User: What is the target, and where does the binder sit on it?

Expert: The target is MoaD from Cytophaga, the small sulfur-carrying subunit of molybdopterin synthase. The binder, a nanobody, sits on a site formed by strands, adjoining loops and a little of one helix.

User: Here is the target sequence: MKVHVFAALKDVMPAALELNATDIRTIRELKETLLLTYPDAVTLLNACRFSSEKEILPLEKEITDYENIFVIPPSSGG

Here is the starting nanobody: QVQLQESGGGLVQAGGSLRLSCAASGNISSIISMGWYRQAPGKEREFVAAIFNHDTTDYADSVKGRFTISRDNAKNTVYLQMNSLKPEDTAVYYCASNFGTYWGQGTQVTVSS

Modelled complex:
Amino acid sequence: MKVHVFAALKDVMPAALELNATDIRTIRELKETLLLTYPDAVTLLNACRFSSEKEILPLEKEITDYENIFVIPPSSGG
Amino acid sequence: QVQLQESGGGLVQAGGSLRLSCAASGNISSIISMGWYRQAPGKEREFVAAIFNHDTTDYADSVKGRFTISRDNAKNTVYLQMNSLKPEDTAVYYCASNFGTYWGQGTQVTVSS
Repeated sequence: MKVHVFAALKDVMPAALELNATDIRTIRELKETLLLTYPDAVTLLNACRFSSEKEILPLEKEITDYENIFVIPPSSGG
Repeated sequence: QVQLQESGGGLVQAGGSLRLSCAASGNISSIISMGWYRQAPGKEREFVAAIFNHDTTDYADSVKGRFTISRDNAKNTVYLQMNSLKPEDTAVYYCASNFGTYWGQGTQVTVSS
């Protein structure tokens, strides 16, 4: 599973990363993994939206078959 | 199905400005993001700028401070204002939606020294 981050998230974590998704079944589990891996990104990640190519994904969405997840932080006045 | 139509490309001297437009049609409600990519001869296509729902924007480092992406929701149109243009900005510029799911045909931008 490839995770793509944008805007201010690129300052505190890699813009693209490959995750081994054996234990990541939902958006909530993905978010928790990122929070543990990138502690400098915690404030931004807690405000982010997660998306596929087709839709914004809720925290309980099962994503085991997803190839790409997009992480979009809130606007910072830009 | 989303259709994208670019316009506004052309020839400009270094230091000049251009504004690109990308009009979207079709299933507009499915659009999560719109953005711009560019491809120079002999190079891979590269990200330039994106705008998301809720007006979050993102830029490649090479264009920050010079390019501005914006949106007119009434016209379903995204703009790329390109200022302080350099010869290395010469490329075909492509509009894309939903992280590259849909693409326009491209518009040529040529910056002469």

Which residues make up the site, and what is the evidence?

Expert: The target's strands supply Phe6, Arg49, Ser51, Phe70 and Ile72, the helix supplies Lys10, and the loops supply Ala7, Ser52 to Ile56, and Pro73 to Ser75. Numbering is sequential along each chain, with no antibody scheme. All structures here are computed models, and all binding outcomes are predictions drawn from them.

User: The first candidate changes the binder's Asp58 to Glu, in CDR2. Asp58 packs against the target's Phe6 and Ala7, hydrogen-bonds to the Ala7 backbone and forms a salt bridge with Lys10. True or false: this is predicted to outperform the starting design, the running best for now.

Expert: False, it is predicted to underperform badly, and no reliable binding pose emerges. Glu keeps the charge, so its extra length probably misplaces the carboxylate between Ala7 and Lys10.

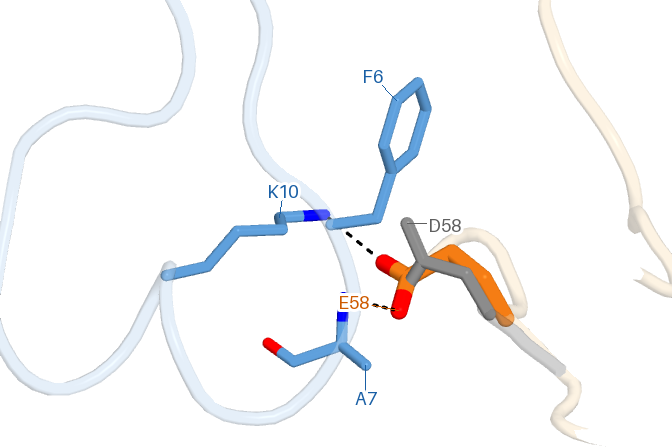
Asp58 to Glu beside the target's Phe6, Ala7 and Lys10, with the old side chain gray, the new one orange and target residues blue. In every panel, a dashed line is a polar contact in that particular model; the text counts only contacts that most of the models share.

User: Next come Asn53 to Phe in CDR2 and Phe99 to Leu in CDR3. Asn53 grazes the target's Arg49, while Phe99 rests on its Phe6 and Phe70. Does the pair weaken or strengthen the predicted grip?

Expert: It weakens it greatly, leaving the pose uncertain. Leu may cover the aromatic patch less well, or Phe may crowd Arg49, but the effects cannot be separated.

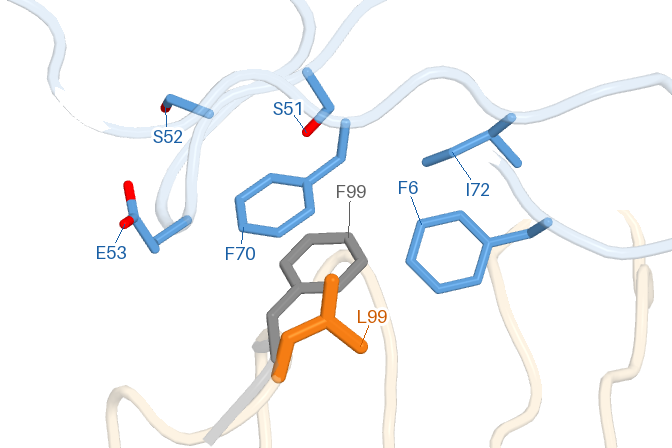
Phe99 to Leu near the target's Phe6, Phe70 and Ile72.

User: Thr56 in CDR2 hydrogen-bonds to the target's backbone at Pro73 and Ser75, and Thr101 in CDR3 just brushes Glu53. How do Thr56 to Val and Thr101 to Arg alter the interaction?

Expert: The predicted interaction is enhanced, making this the running best. Val56 packs on Ser75, while the binder's His54 gains a hydrogen bond to the Pro73 backbone and contact with Pro74 and Ser75. Arg101 lies against Glu53 and Lys54, despite sharing the lysine's charge, and the binder's Ile32 loses Lys54. Added packing at either position could explain the gain.

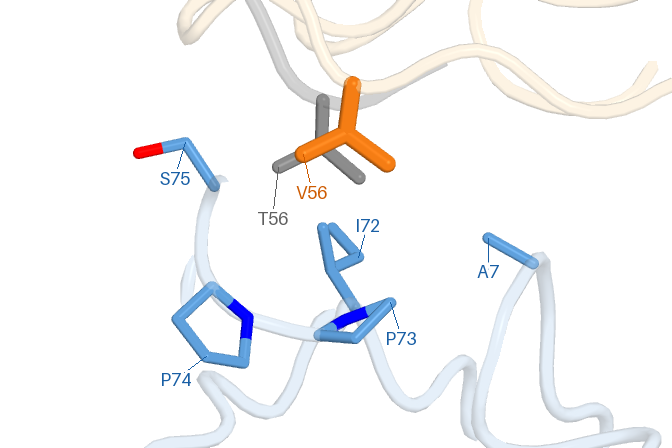
Thr56 to Val beside the target's Pro73, Pro74 and Ser75.

User: Ile32 in CDR1 packs on the target's Glu55, and Asn98 in CDR3 hydrogen-bonds to the Glu53 backbone. How do Ile32 to Leu and Asn98 to Arg look for binding?

Expert: Very poor: predicted binding deteriorates sharply, with no dependable pose. Arg may be too long to keep that backbone bond, though Leu's different branching could also matter.

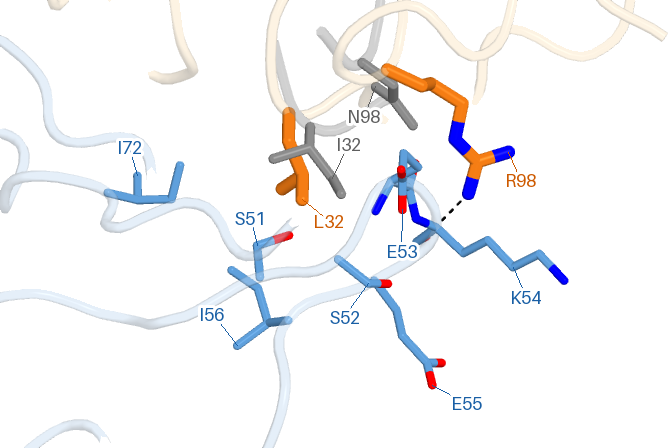
Ile32 to Leu and Asn98 to Arg near the target's Glu53, Lys54 and Glu55.

User: Should I prioritize Ile32 to Asp with Asp58 to Tyr? Ile32 contacts the target's Glu55, and Asp58 engages Phe6, Ala7 and Lys10.

Expert: No, predicted binding falls steeply and the model settles on no clear pose. Asp32 would put a negative charge near Glu55, and Tyr58 cannot form the salt bridge. Either could be responsible.

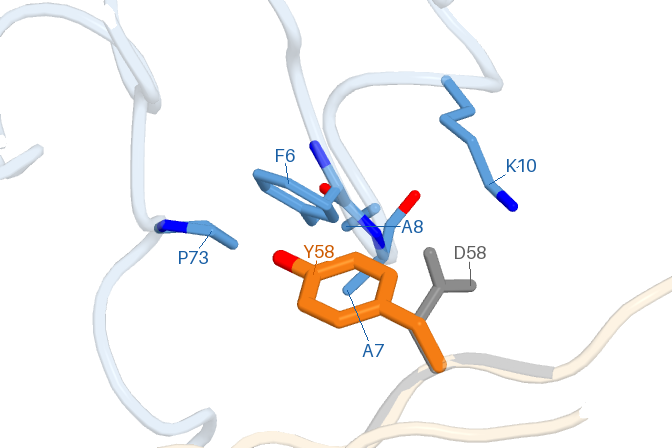
Asp58 to Tyr, laid onto the earlier design's pose, near the target's Phe6, Ala7 and Lys10.

User: The binder's Asn53 has no steady target contact in the running best. Does Asn53 to Asp make the association less stable?

Expert: Yes, it is predicted to be less stable. Asp53 forms a salt bridge with the target's Arg49, but the binder's His54 loses its hold on Pro73 and Pro74. In this version of the loop, the new bridge seems to cost more than it returns.

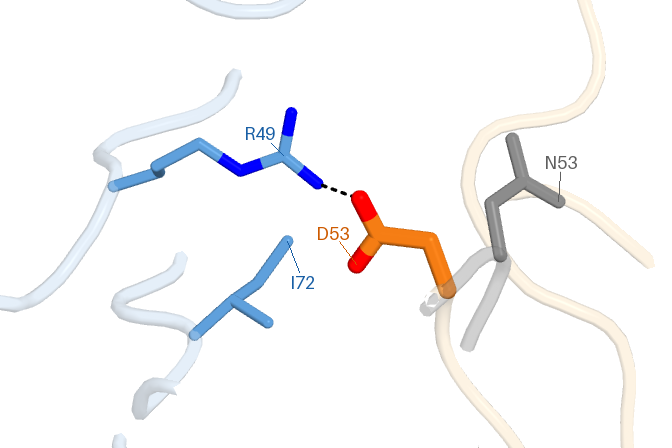
Asn53 to Asp near the target's Arg49 and Ile72.

User: Asp55 in CDR2 makes no lasting target contact, and Phe99 packs on the target's Phe6, Phe70 and Ile72. True or false: Asp55 to Gly with Phe99 to Tyr would outperform the running best.

Expert: True, it is predicted to outperform it, and both mutations carry forward. Tyr99 keeps Phe6 and Phe70, trades Ile72 for Glu53 and hydrogen-bonds to Ser51. Its hydroxyl plausibly adds a polar anchor beside the aromatic patch. Gly55 makes no steady contact, but may help by letting CDR2 bend.

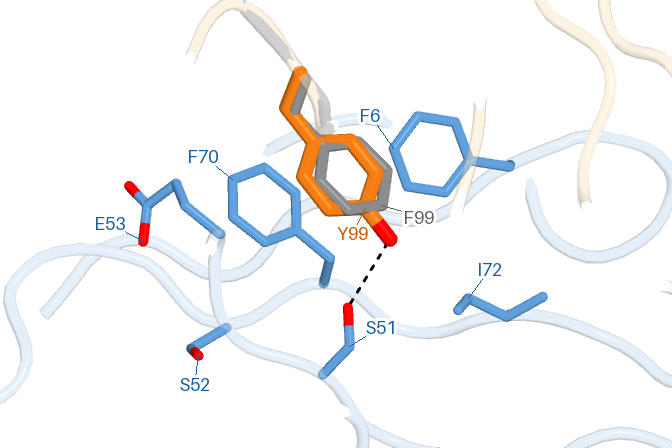
Phe99 to Tyr among the target's Phe6, Ser51, Glu53 and Phe70.

User: Does Tyr99 to Met weaken or strengthen the grip, given the ring's contacts with the target's Phe6, Glu53 and Phe70 and the hydroxyl's bond to Ser51?

Expert: It weakens the predicted grip. Met99 still reaches Phe6 and Phe70 but loses Ser51 and Glu53, and a new hydrogen bond from the binder's Asn53 to Arg49 does not compensate. Hydrophobic contact alone apparently offers less than Tyr does.

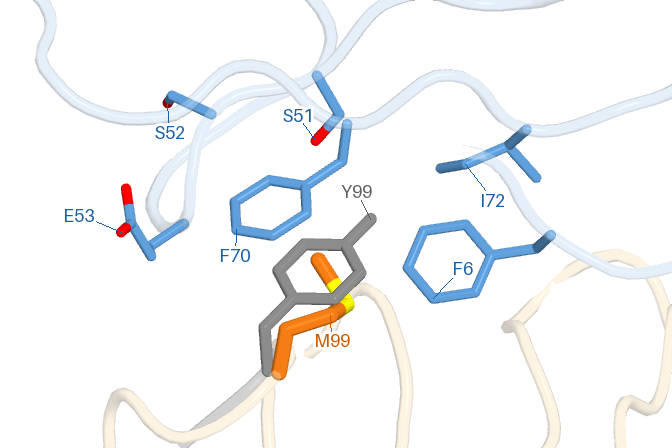
Tyr99 to Met near the target's Phe6, Ser51 and Phe70.

User: Thr57 in CDR2 grazes the target's Ala7, and Tyr99 spans the aromatic patch and Ser51. State how Thr57 to Ser with Tyr99 to Thr alters the interaction.

Expert: The predicted interaction is greatly diminished, with no trustworthy pose. Thr99 is probably too short to replace the ring, although Ser57 may contribute.

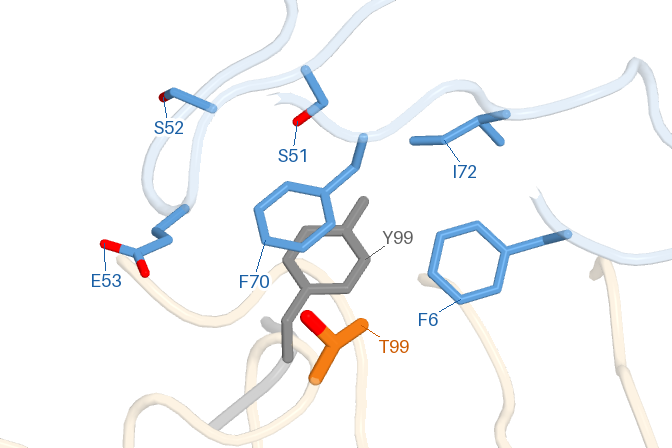
Tyr99 to Thr near the target's Phe6, Ser51 and Phe70.

User: How does Thr57 to Ser look alongside Asn98 to Gly? Thr57 skims the target's Ala7, and Asn98 bonds to the Glu53 backbone.

Expert: Poor, with a large predicted drop. Ser57 still skims Ala7, but Gly98 loses the hydrogen bond and the binder's Arg101 slips off Glu53. New contacts from the binder's Ile32 to Ile56 and Asn53 to Arg49 do not rescue it. Losing Asn98 is the likelier cause, though it is not isolated.

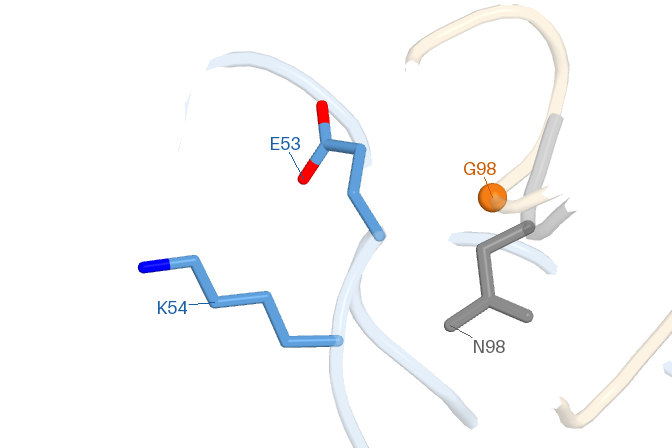
Asn98 to Gly beside the target's Glu53 and Lys54.

User: Should I prioritize Asp58 to Gly, replacing the side chain that meets the target's Phe6, Ala7 and Lys10?

Expert: No, predicted binding falls far, and no convincing pose remains. Gly offers neither charge nor side-chain packing. Together with the Glu result, this suggests the spot needs a carboxylate at just Asp's reach.

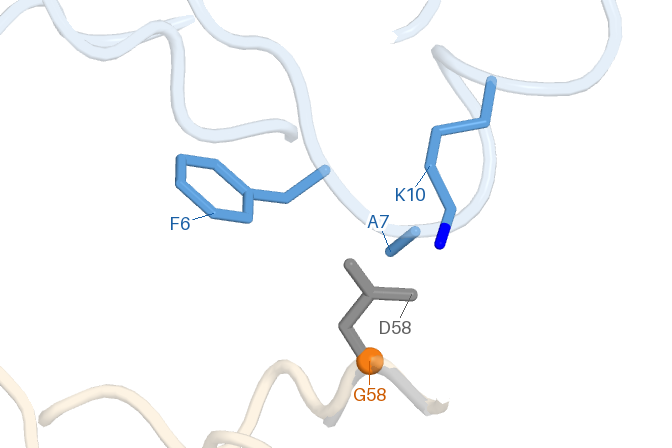
Asp58 to Gly, laid onto the earlier design's pose, near the target's Phe6, Ala7 and Lys10.

User: Thr57 lightly touches the target's Ala7, and Arg101 lies against Glu53 and Lys54. Do Thr57 to Asp and Arg101 to Asp make the association less stable?

Expert: Yes, much less stable in the prediction, and the pose is unresolved. Asp101 could be repelled by Glu53, while Asp57 adds a charge next to the binder's own Asp58. The blame cannot be divided.

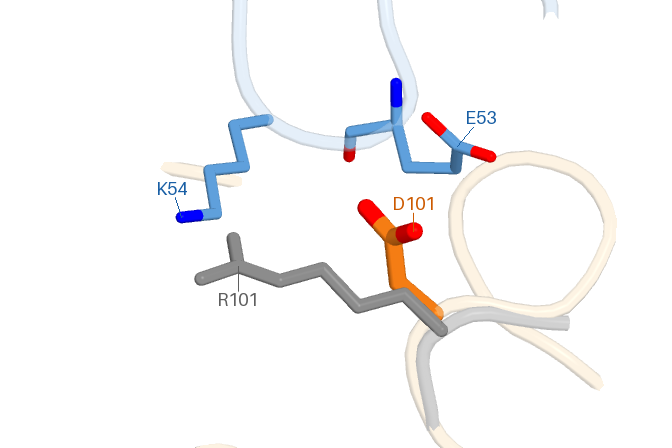
Arg101 to Asp, laid onto the earlier design's pose, beside the target's Glu53 and Lys54.

User: True or false: Thr57 to Leu, at that glancing contact with the target's Ala7, would outperform the running best.

Expert: False, the two are predicted to roughly tie, so Thr stays. Leu57 also only grazes Ala7, and its bulk probably points away from the target. Elsewhere, the binder's Asn53 bonds to Arg49 and Val56 touches Pro73, without evident benefit.

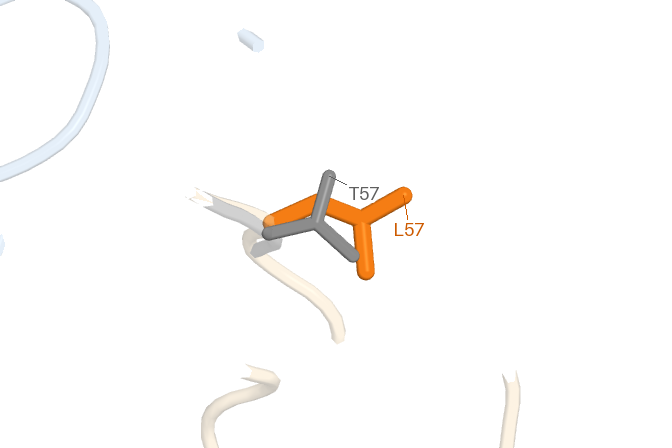
Thr57 to Leu, with no target residue close enough to be drawn.

User: Do Asp58 to Ser and Arg101 to Lys weaken or strengthen the grip? Asp58 engages the target's Phe6, Ala7 and Lys10, and Arg101 contacts Glu53 and Lys54.

Expert: They weaken the predicted grip severely, and no firm pose appears. Ser cannot form the salt bridge, which fits the other Asp58 results. Whether Lys101 is tolerated remains open.

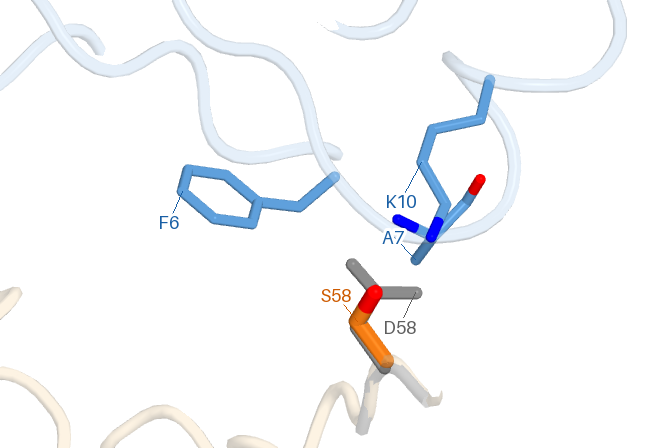
Asp58 to Ser, laid onto the earlier design's pose, near the target's Phe6, Ala7 and Lys10.

User: Phe52 in CDR2 packs on the target's Phe6 and Ile72, and Asp58 sits by Phe6, Ala7 and Lys10. How do Phe52 to His and Asp58 to Glu alter the interaction?

Expert: It is predicted to be much diminished, with no credible pose. His is more polar than this patch probably prefers, but Glu58 alone already gives a large drop, so little is learned about His52.

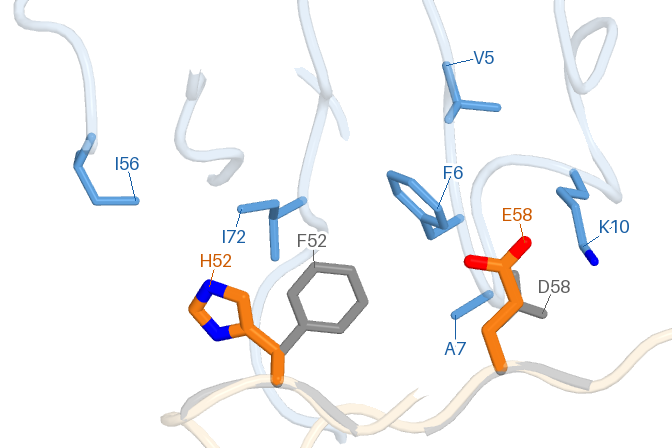
Phe52 to His and Asp58 to Glu, laid onto the earlier design's pose, near the target's Phe6, Ala7, Lys10 and Ile72.

User: How do Phe52 to Leu and Tyr99 to Met look? Both rings rest on the target's Phe6, with Phe52 also on Ile72 and Tyr99 reaching Ser51, Glu53 and Phe70.

Expert: Very poor: predicted binding drops sharply and the pose becomes unreliable. Met99 alone costs less and keeps a pose, so Leu52 appears to add harm, perhaps because Phe6 now has neither ring against it.

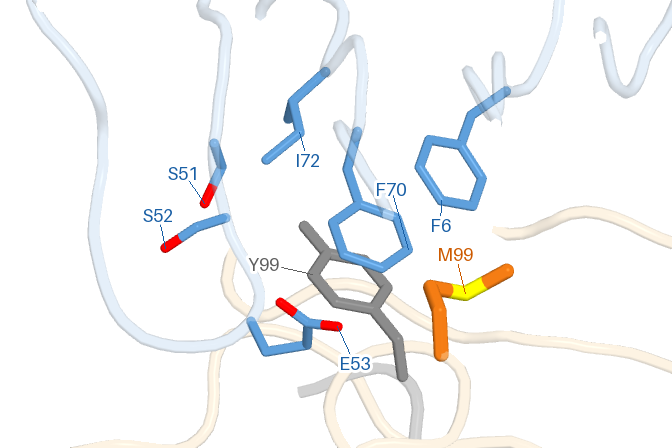
Tyr99 to Met near the target's Phe6, Phe70 and Ile72.

User: His54 in CDR2 hydrogen-bonds to the target's Pro73 backbone and packs on Pro74 and Ser75. Should I prioritize His54 to Asn?

Expert: There is no particular reason to, as predicted binding is about the same, and His stays. Asn54 keeps the Pro73 bond and packs on Arg49 in place of Pro74 and Ser75, while the binder's Val56 picks up Pro73. The ring seems replaceable when the hydrogen bond survives.

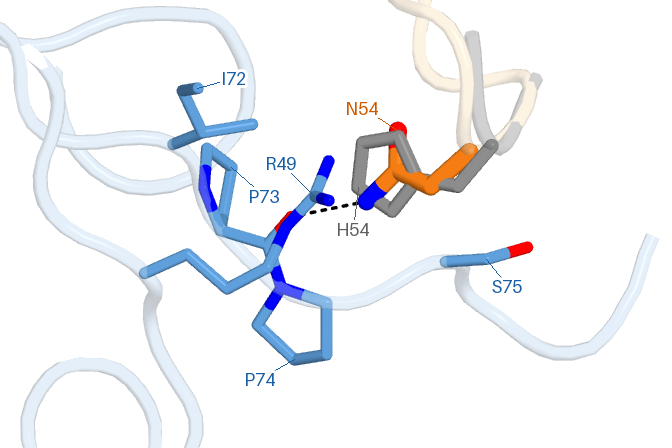
His54 to Asn near the target's Arg49, Pro73, Pro74 and Ser75.

User: Asn53 still has no steady target contact. With Gly55 and Tyr99 now in the binder, does Asn53 to Asp make the association less stable?

Expert: No, the predicted association becomes more stable, and this becomes the running best. Asp53 again forms a salt bridge with the target's Arg49, but now His54 keeps its contacts, and the binder's Ile32 gains Ile56. Replacing Asp55 with Gly may have removed a nearby like charge or freed the loop, though Tyr99 could also explain the reversal.

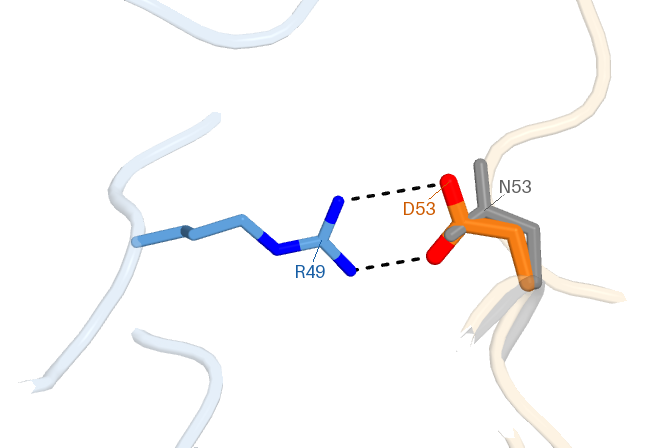
Asn53 to Asp beside the target's Arg49.

User: Tyr99 contacts the target's Phe6, Glu53 and Phe70 and bonds to Ser51. True or false: Tyr99 to Val would outperform the running best.

Expert: False, it is predicted to underperform by a wide margin. Val99 touches Phe6 and Phe70 but loses Ser51 and Glu53. It is probably too small to fill the ring's space.

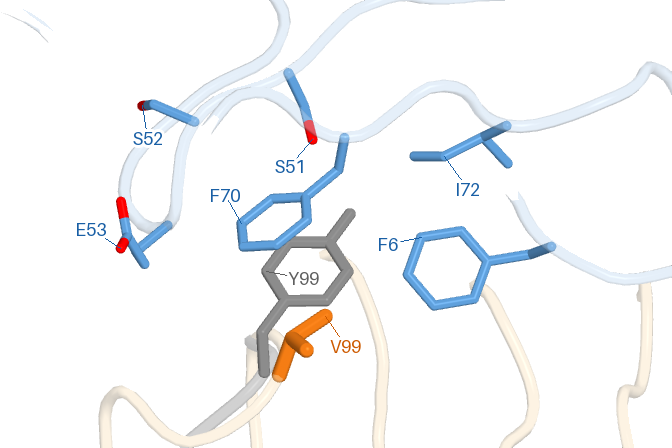
Tyr99 to Val near the target's Phe6, Ser51 and Phe70.

User: Which design is best overall?

Expert: The one combining Asn53 to Asp, Asp55 to Gly, Thr56 to Val, Phe99 to Tyr and Thr101 to Arg. It is predicted to bind far better than the start, with a confidently modeled interface.

Its sequence is: QVQLQESGGGLVQAGGSLRLSCAASGNISSIISMGWYRQAPGKEREFVAAIFDHGVTDYADSVKGRFTISRDNAKNTVYLQMNSLKPEDTAVYYCASNYGRYWGQGTQVTVSS

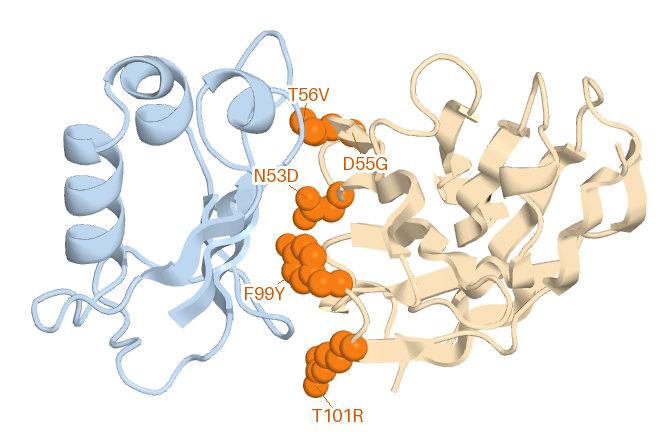
The whole final complex, with the target pale blue, the binder pale orange and the side chains that differ from the start as orange spheres.

User: What does this target want from a binder?

Expert: The predictions favor aromatic rings at binder positions 52 and 99, covering the target's Phe6, Phe70 and Ile72, with Tyr99 also bonding to Ser51. They favor Asp at 58, whose short acidic side chain reaches both the Ala7 backbone and Lys10.

Around that core, they favor His or Asn at 54 for the Pro73 backbone, and Asp at 53 for Arg49, though only with Gly55 and Tyr99 present. Val56 and Arg101 help as a pair. Ile32 and Asn98 appear worth keeping along the target's Glu53 to Ile56 loop, although neither is changed alone.

The predictions argue against lengthening or removing the Asp58 side chain, putting nonaromatic residues at 99 and, less certainly, placing acidic residues opposite the target's Glu53 and Glu55.